# Editing a nanobody against Trichinella actin-1-like protein

The target, actin-1-like protein from Trichinella: MDPDSTRPVVIDNGSGVLKAGFAGDDAPISVFPSIIGRPRYQGVLIGMAEKSSYVGDEAQNMRGLLTLKYPIEHGIVTNWDDMELLWHHTFYNEMRVAPPFVCD

The starting nanobody, numbered sequentially along the chain: QVKLQESGGGLVQPGESLTLSCAVSVRVDSLNFAGWYRQAPGKQREMVASIFRSGETIYLDSVKGRFTVSRDNTKNTVKLQMNSLKPEDTAIYYCNAMQREGGIAVAYWGQGTQVTVSS

Predicted structure:
């Protein structure tokens, strides 16, 4: 069942993990931590391309250098800007299964 | 449901400019973020530019300073101004939007518009 190659990607945010998949599918294709991190100190990541925020597994891996936030706590969104960053990361970095390609 | 329709692609020479436009079937200021990604043959898709509801933007490093993403609330469109185009920018460009719908977030994209920068 694939009547349309432009089916929307859906992201379901629960209990500290995100579940992402295509609309109409039975199961998600990606499940990962729902966290965002920001550097604790200015310049803490000298020698790297420093970002104002880090998301998901990247934030988890660097948590010693970051202040971690959970966009949803106890079923309540704690910060909508953080939630939007998490959704952006999900779509672009976790849903890397590209649309169909045809090389001519 | 959110419908997106890209326009403005074409064939240009290196150094030239193009403006891509994306017609959005809902209020553009209601989107949690919108933007553009591109895909060249045989390559993974890559985020080019995104604009969040707050107005904050992020860009692919290789296009910073050359490309500008914006929203036009009057025309209900998302635009990508592409200046100083290079052959490396050749790809199909897709408009993308993310909107919260109840308890989930849903991403949408259009059919794409071809941009070719030929030497």
């Amino acid at each position: 069942m694939d009547p349309d190659s432009t089916r929307p990607v859906v992201i379901d945010n629960g209990s500290g993990v995100l579940k992402a998949g295509f609309a109409g599918d039975d199961a998600p294709i990606s499940v990962f931590p729902s966290i965002i991190g920001r550097p604790r100190y200015q310049g803490v990541l000298i020698g790297m391309a420093e970002k104002s925020s880090y998301v998901g597994d990247e934030a988890q891996n660097m948590r010693g250098l970051l202040t971690l936030k959970y966009p949803i706590e106890h079923g309540i969104v704690t910060n909508w800007d953080d939630m939007e960053l998490l959704w952006h990361h999900t779509f672009y970095n976790e849903m890397r299964v590209a649309p169909p390609f045809v090389c001519d | 449901q959110v419908k997106l329709q890209e326009s403005g692609g074409g064939l240009v020479q290196p150094g030239e400019s193009l403006t891509l436009s994306c017609a959005v079937s809902v209020r553009v200021d209601s989107l949690n973020f919108a933007g553009w990604y591109r895909q060249a043959p045989g390559k993974q898709r890559e985020m080019v530019a995104s604009i969040f509801r707050s107005g904050e933007t992020i860009y692919l490093d290789s296009v910073k300073g050359r490309f500008t993403v914006s929203r036009d609330n009057t025309k209900n469109t998302v635009k990508l101004q592409m200046n100083s185009l290079k052959p490396e920018d050749t790809a199909i460009y897709y408009c993308n939007a993310m909107q919260r719908e109840g308890g989930i977030a849903v991403a949408y994209w259009g059919q794409g518009t071809q941009v070719t920068v030929s030497s």

All structures and effects on binding described here come from prediction, and none from laboratory measurement.

## Trial 1: R53E

R53E, in the binder's CDR2, is predicted to be tolerated. R53 forms a salt bridge with target E84, and the glutamate puts a like charge there instead. The contacts don't explain why this goes unpunished. The starting design remains the incumbent.

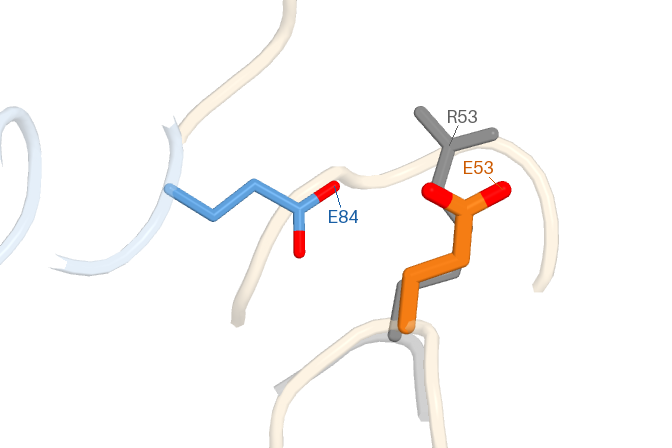
R53E beside target E84, with the old side chain gray, the new one orange and target residues blue. In every panel, a dashed line is a polar contact in that particular model; the text counts only contacts that most of the models share.

## Trial 2: A105S

A105S, in CDR3, ranks worse and is dropped. The alanine makes a backbone hydrogen bond with target strand residue I11 and rests against helix residue W87. The serine variant has no reliable pose, but a hydroxyl may suit this nonpolar spot poorly.

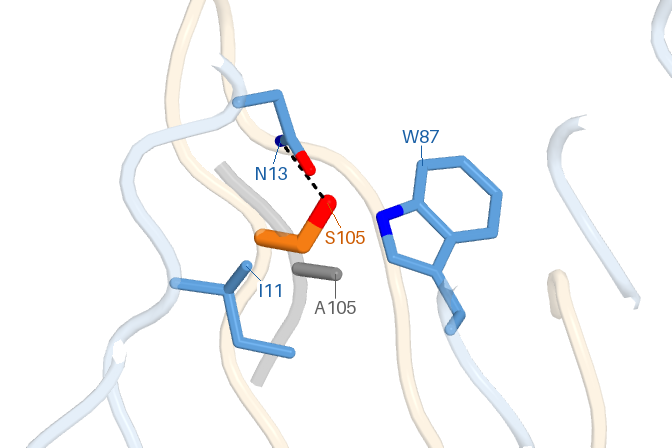
A105S with target I11, N13 and W87.

## Trial 3: F33G, F52Y and A105S

Combining F33G in CDR1, F52Y in CDR2 and A105S gives a far poorer predicted binder. The original phenylalanines cover the target helix, F33 at W87 and H88, and F52 at E84, L85 and H88. The variant cannot be placed with confidence, and the blame cannot be divided.

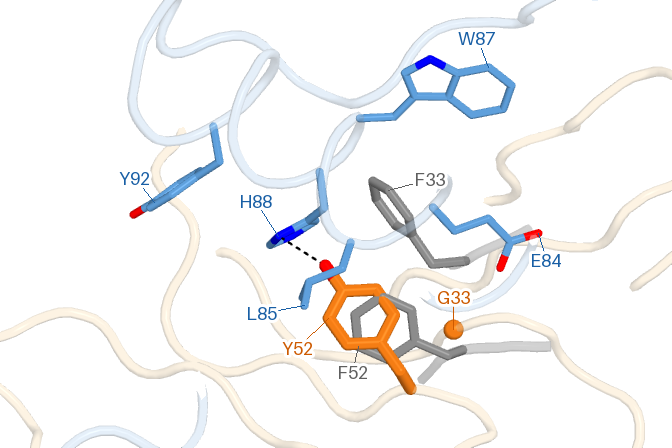
F52Y and F33G with target E84, L85, W87, H88 and Y92.

## Trial 4: F33W

With F33W, predicted affinity decreases. Tryptophan is still aromatic, but may be too bulky for F33's place against target W87 and H88. No dependable pose emerges to confirm this, and F33 stays.

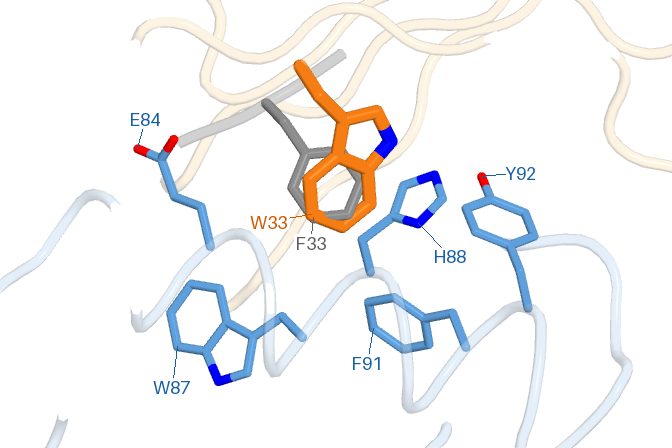
F33W near target E84, W87, H88, F91 and Y92.

## Trial 5: V106T

V106T, in CDR3, is predicted to be damaging. Valine lies against target P8 and V10, and threonine swaps one of its methyls for a hydroxyl. The new pose is uncertain, though these neighbors plausibly prefer hydrocarbon.

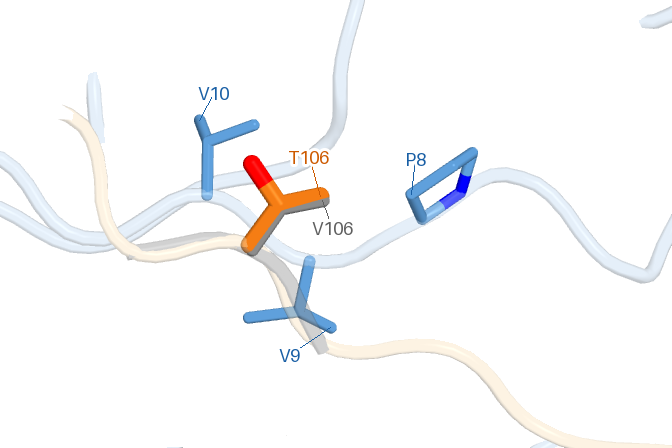
V106T laid onto the earlier design's pose, with target P8, V9 and V10.

## Trial 6: A105I

A105I ranks worse, again without a trustworthy pose. Isoleucine is nonpolar but may crowd the space by target I11 and W87. Together with the serine result, this suggests the position needs both small size and nonpolar character.

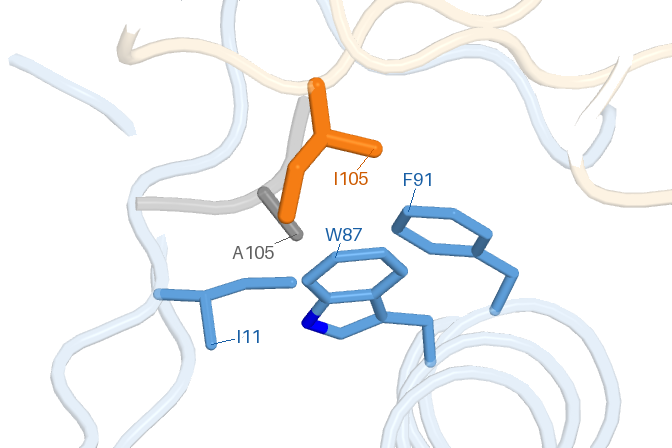
A105I with target I11, W87 and F91.

## Trial 7: G103P

G103P, in CDR3, leaves predicted affinity about level. Glycine only grazes target D12, while the proline's backbone hydrogen-bonds to target N13. The new bond brings no clear benefit, and the starting design is still the incumbent.

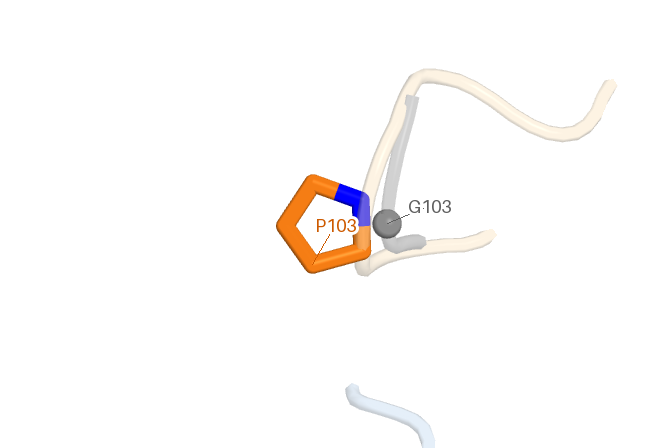
G103P, with no target residue close enough to be drawn.

## Trial 8: E56K, R100M and G103T

E56K in CDR2, with R100M and G103T in CDR3, ranks better and becomes the incumbent. E56 has no lasting target contact, whereas K56 forms a salt bridge with target E84. R100 lies on target W80 and W87; the uncharged M100 keeps W87 and reaches N13 and V77. T103 hydrogen-bonds through its backbone to target N13 and touches G75.

The pose also shifts, with binder S54 gaining a hydrogen bond to E84 as N32 loses one. No single edit can claim the gain.

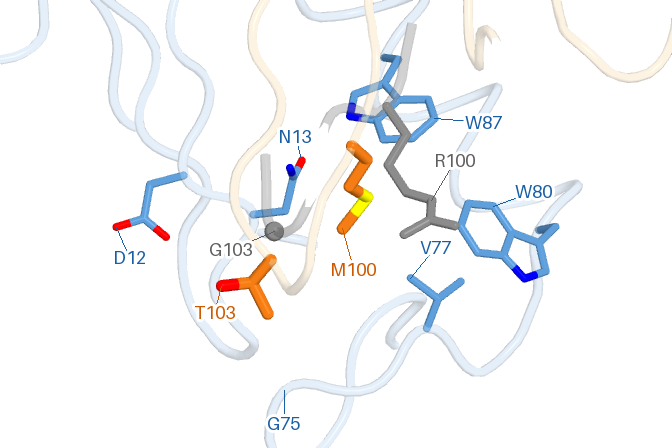
R100M and G103T with target D12, N13, G75, V77, W80 and W87.

## Trial 9: F52K

Predicted affinity increases sharply with F52K, making this the new incumbent. Phenylalanine leans on target E84 and H88, while lysine forms salt bridges with E84 and D104. A positive charge appears to suit this acidic patch much better than a ring. The pose moves again, bringing binder F33 against target E84, W87 and F101.

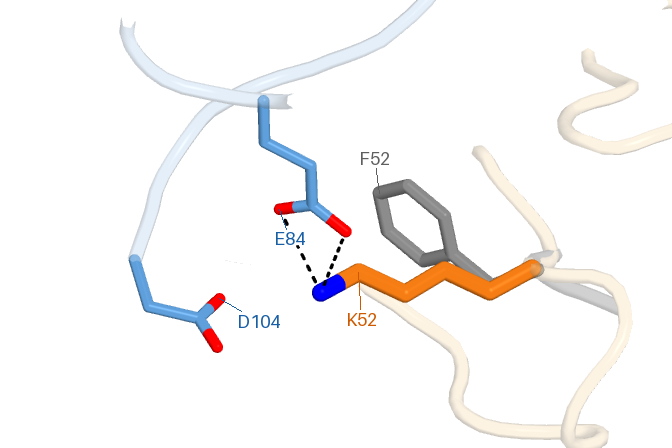
F52K with target E84 and D104, the old binder laid onto the new pose.

## Trial 10: V106I

V106I ranks about the same and is not kept. Both side chains rest on target V10. Given the earlier threonine result, staying nonpolar seems to matter more than a little extra size.

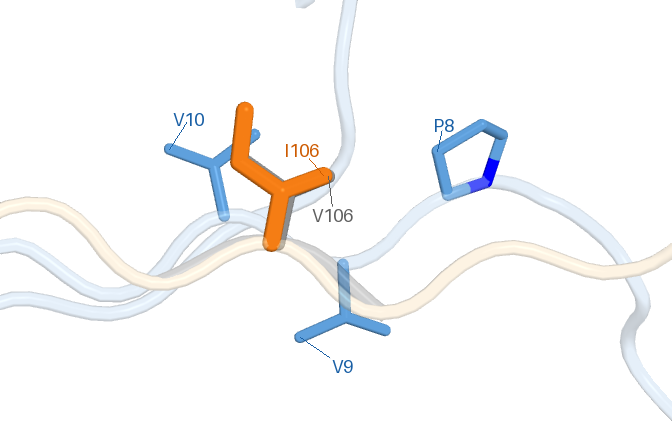
V106I with target P8, V9 and V10.

## Trial 11: F33G, K52Y and A105S

Together, F33G, K52Y and A105S are predicted to be damaging. In a shifted pose, G33 has no stable target contact, and Y52 trades the salt bridges for packing on target E84 and H88 and a hydrogen bond to H88's backbone. S105 keeps the backbone bond to target I11 and adds a bond to N13, but leaves W87. Binder K56 also loses a salt bridge with target D104. The lost charge pairs may contribute, though this trial cannot separate the edits.

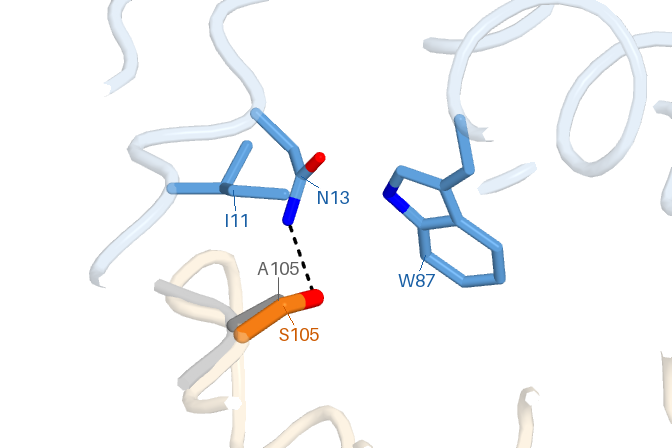
A105S with target I11, N13 and W87.

## Trial 12: F33G

On its own, F33G is predicted to be tolerated. The ring's packing on target E84, W87 and F101 gives way to faint contact with P100 and F101, and binder K52 loses its bridge to target D104. New contacts from binder Y37, K56 and F58's predecessor I58 may compensate. This points to the other edits, or their combination with G33, as the previous trial's problem. The incumbent keeps F33.

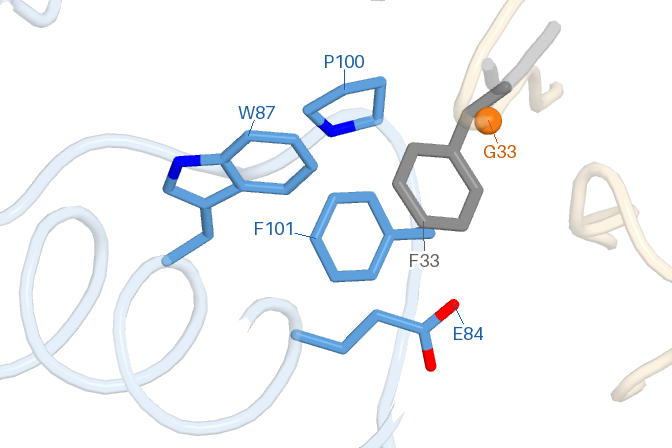
F33G with target E84, W87, P100 and F101.

## Trial 13: K52A

K52A ranks far worse. Alanine hardly reaches target E84 and cannot form either salt bridge. This supports the idea that lysine's charge and reach, beyond mere removal of the phenylalanine, account for its predicted benefit.

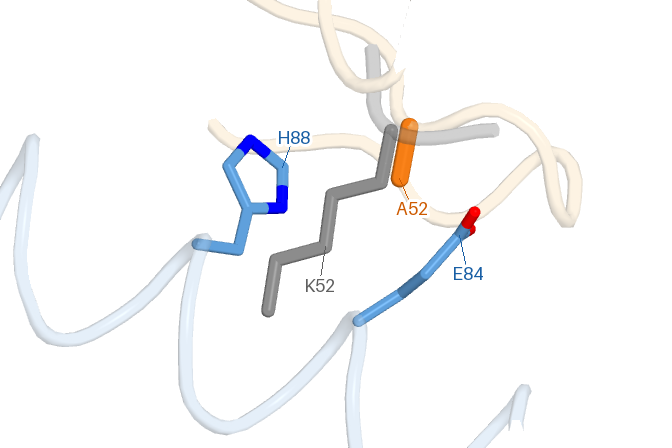
K52A with target E84 and H88, the old binder laid onto the new pose.

## Trial 14: T103N, A105N and V106T

Predicted affinity decreases steeply with T103N, A105N and V106T. N103 adds hydrogen bonds around target D12 and N13 but leaves G75, N105 adds bonds to target N13 and W87, and T106 slips off V10. The extra bonds may not repay the cost of burying polar groups. V106T ranks worse alone in an earlier design, but its share here is unknown.

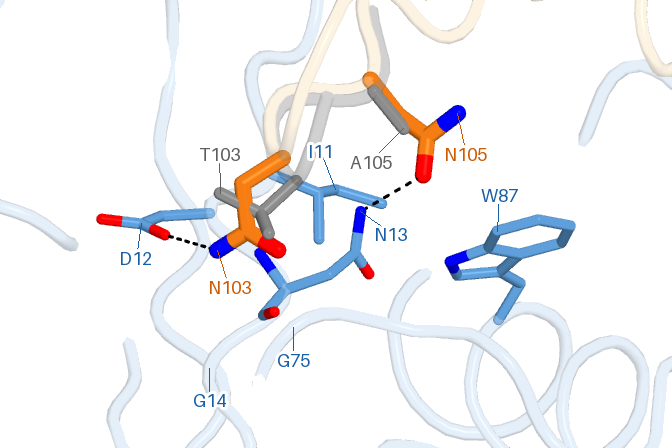
A105N and T103N with target I11, D12, N13, G14, G75 and W87.

## Trial 15: F33Q

F33Q gives a poorer predicted binder. Glutamine keeps contact with target F101 but gives up E84 and W87. Since glycine is tolerated, lost packing is an incomplete explanation; a polar side chain among aromatic neighbors may cost more than an empty space.

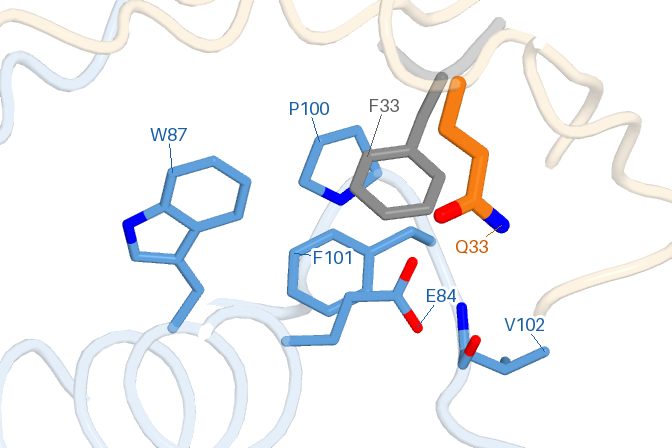
F33Q with target E84, W87, P100, F101 and V102.

## Trial 16: N32Q

N32Q, in CDR1, barely changes the ranking. Asparagine only brushes target W80, and the longer glutamine settles against it. That closer contact earns nothing evident, so N32 stays.

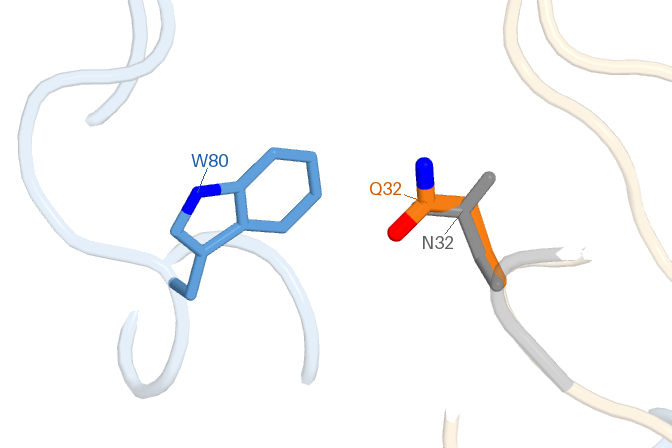
N32Q beside target W80.

## Trial 17: I58F

I58F, in CDR2, is predicted to be advantageous and joins the incumbent. Isoleucine scarcely meets target V102 and D104, whereas the larger ring packs against V102. Binder F33 and M47 also gain contact with target P100, and Y37 with A98. Fuller coverage of this hydrophobic loop is a likely reason.

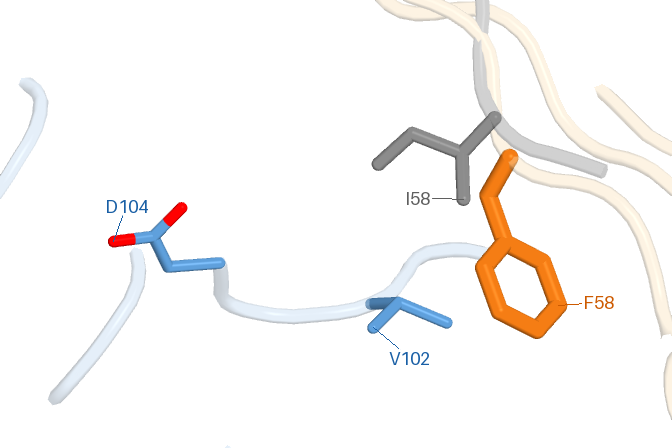
I58F with target V102 and D104.

## Trial 18: F58Y, I104S and A107L

F58Y with the CDR3 edits I104S and A107L ranks far worse. Y58 still contacts target V102, but S104 loses isoleucine's packing on target D12. L107 keeps the backbone bond to target V9 and contact with F91, adding packing on V9 and P100. Meanwhile, binder M100 comes away from target N13 and V77. CDR3 may be seated less well, though no edit is isolated.

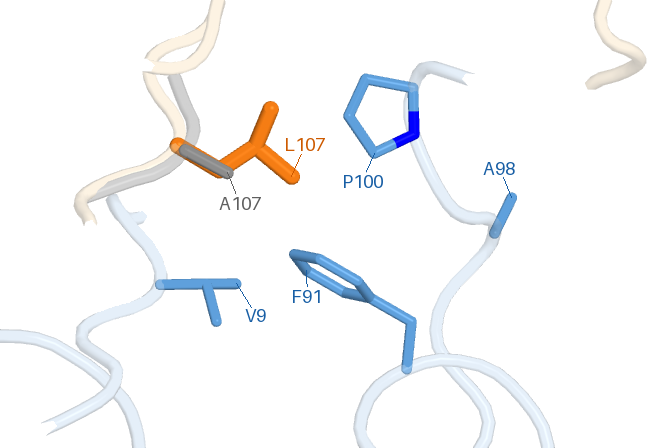
A107L with target V9, F91, A98 and P100.

## The final design

The best design carries F52K, E56K, I58F, R100M and G103T. It ranks far better than the start and has a confidently predicted interface.

Final sequence: QVKLQESGGGLVQPGESLTLSCAVSVRVDSLNFAGWYRQAPGKQREMVASIKRSGKTFYLDSVKGRFTVSRDNTKNTVKLQMNSLKPEDTAIYYCNAMQMEGTIAVAYWGQGTQVTVSS

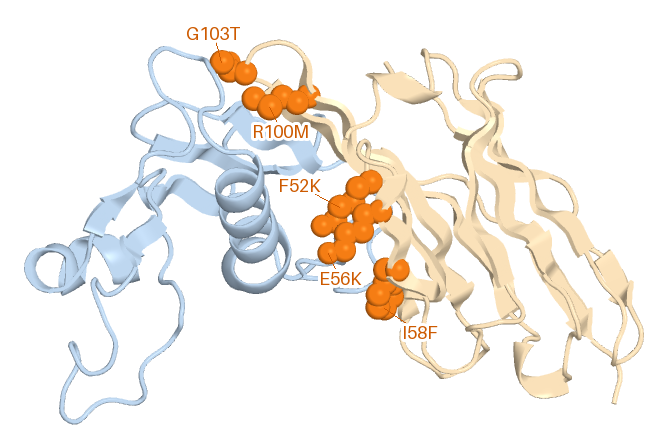
The final complex, with the target pale blue, the binder pale orange and side chains that differ from the start as orange spheres.

## What this target wants

The predictions favor a CDR3 that runs along the target's strand, with backbone bonds from binder A107, A105 and T103 to target V9, I11 and N13. Position 105 does best with alanine, and 106 with valine or isoleucine. Binder M98 and M100 add nonpolar cover over target W87.

They also favor positive charge in CDR2. K52, facing target E84, is the strongest single edit, and K56 pairs with target D104. Placement matters, since reversing the charge at 53 changes little in the starting design.

The target loop from A98 to V102 is best met by hydrophobic side chains: F58, framework Y37 and M47, and F33, although glycine is tolerated there.

The models disfavor losing K52, placing serine or isoleucine at 105, threonine at 106, and glutamine or tryptophan at 33. Extra hydrogen bonds alone are no assurance of a better predicted binder.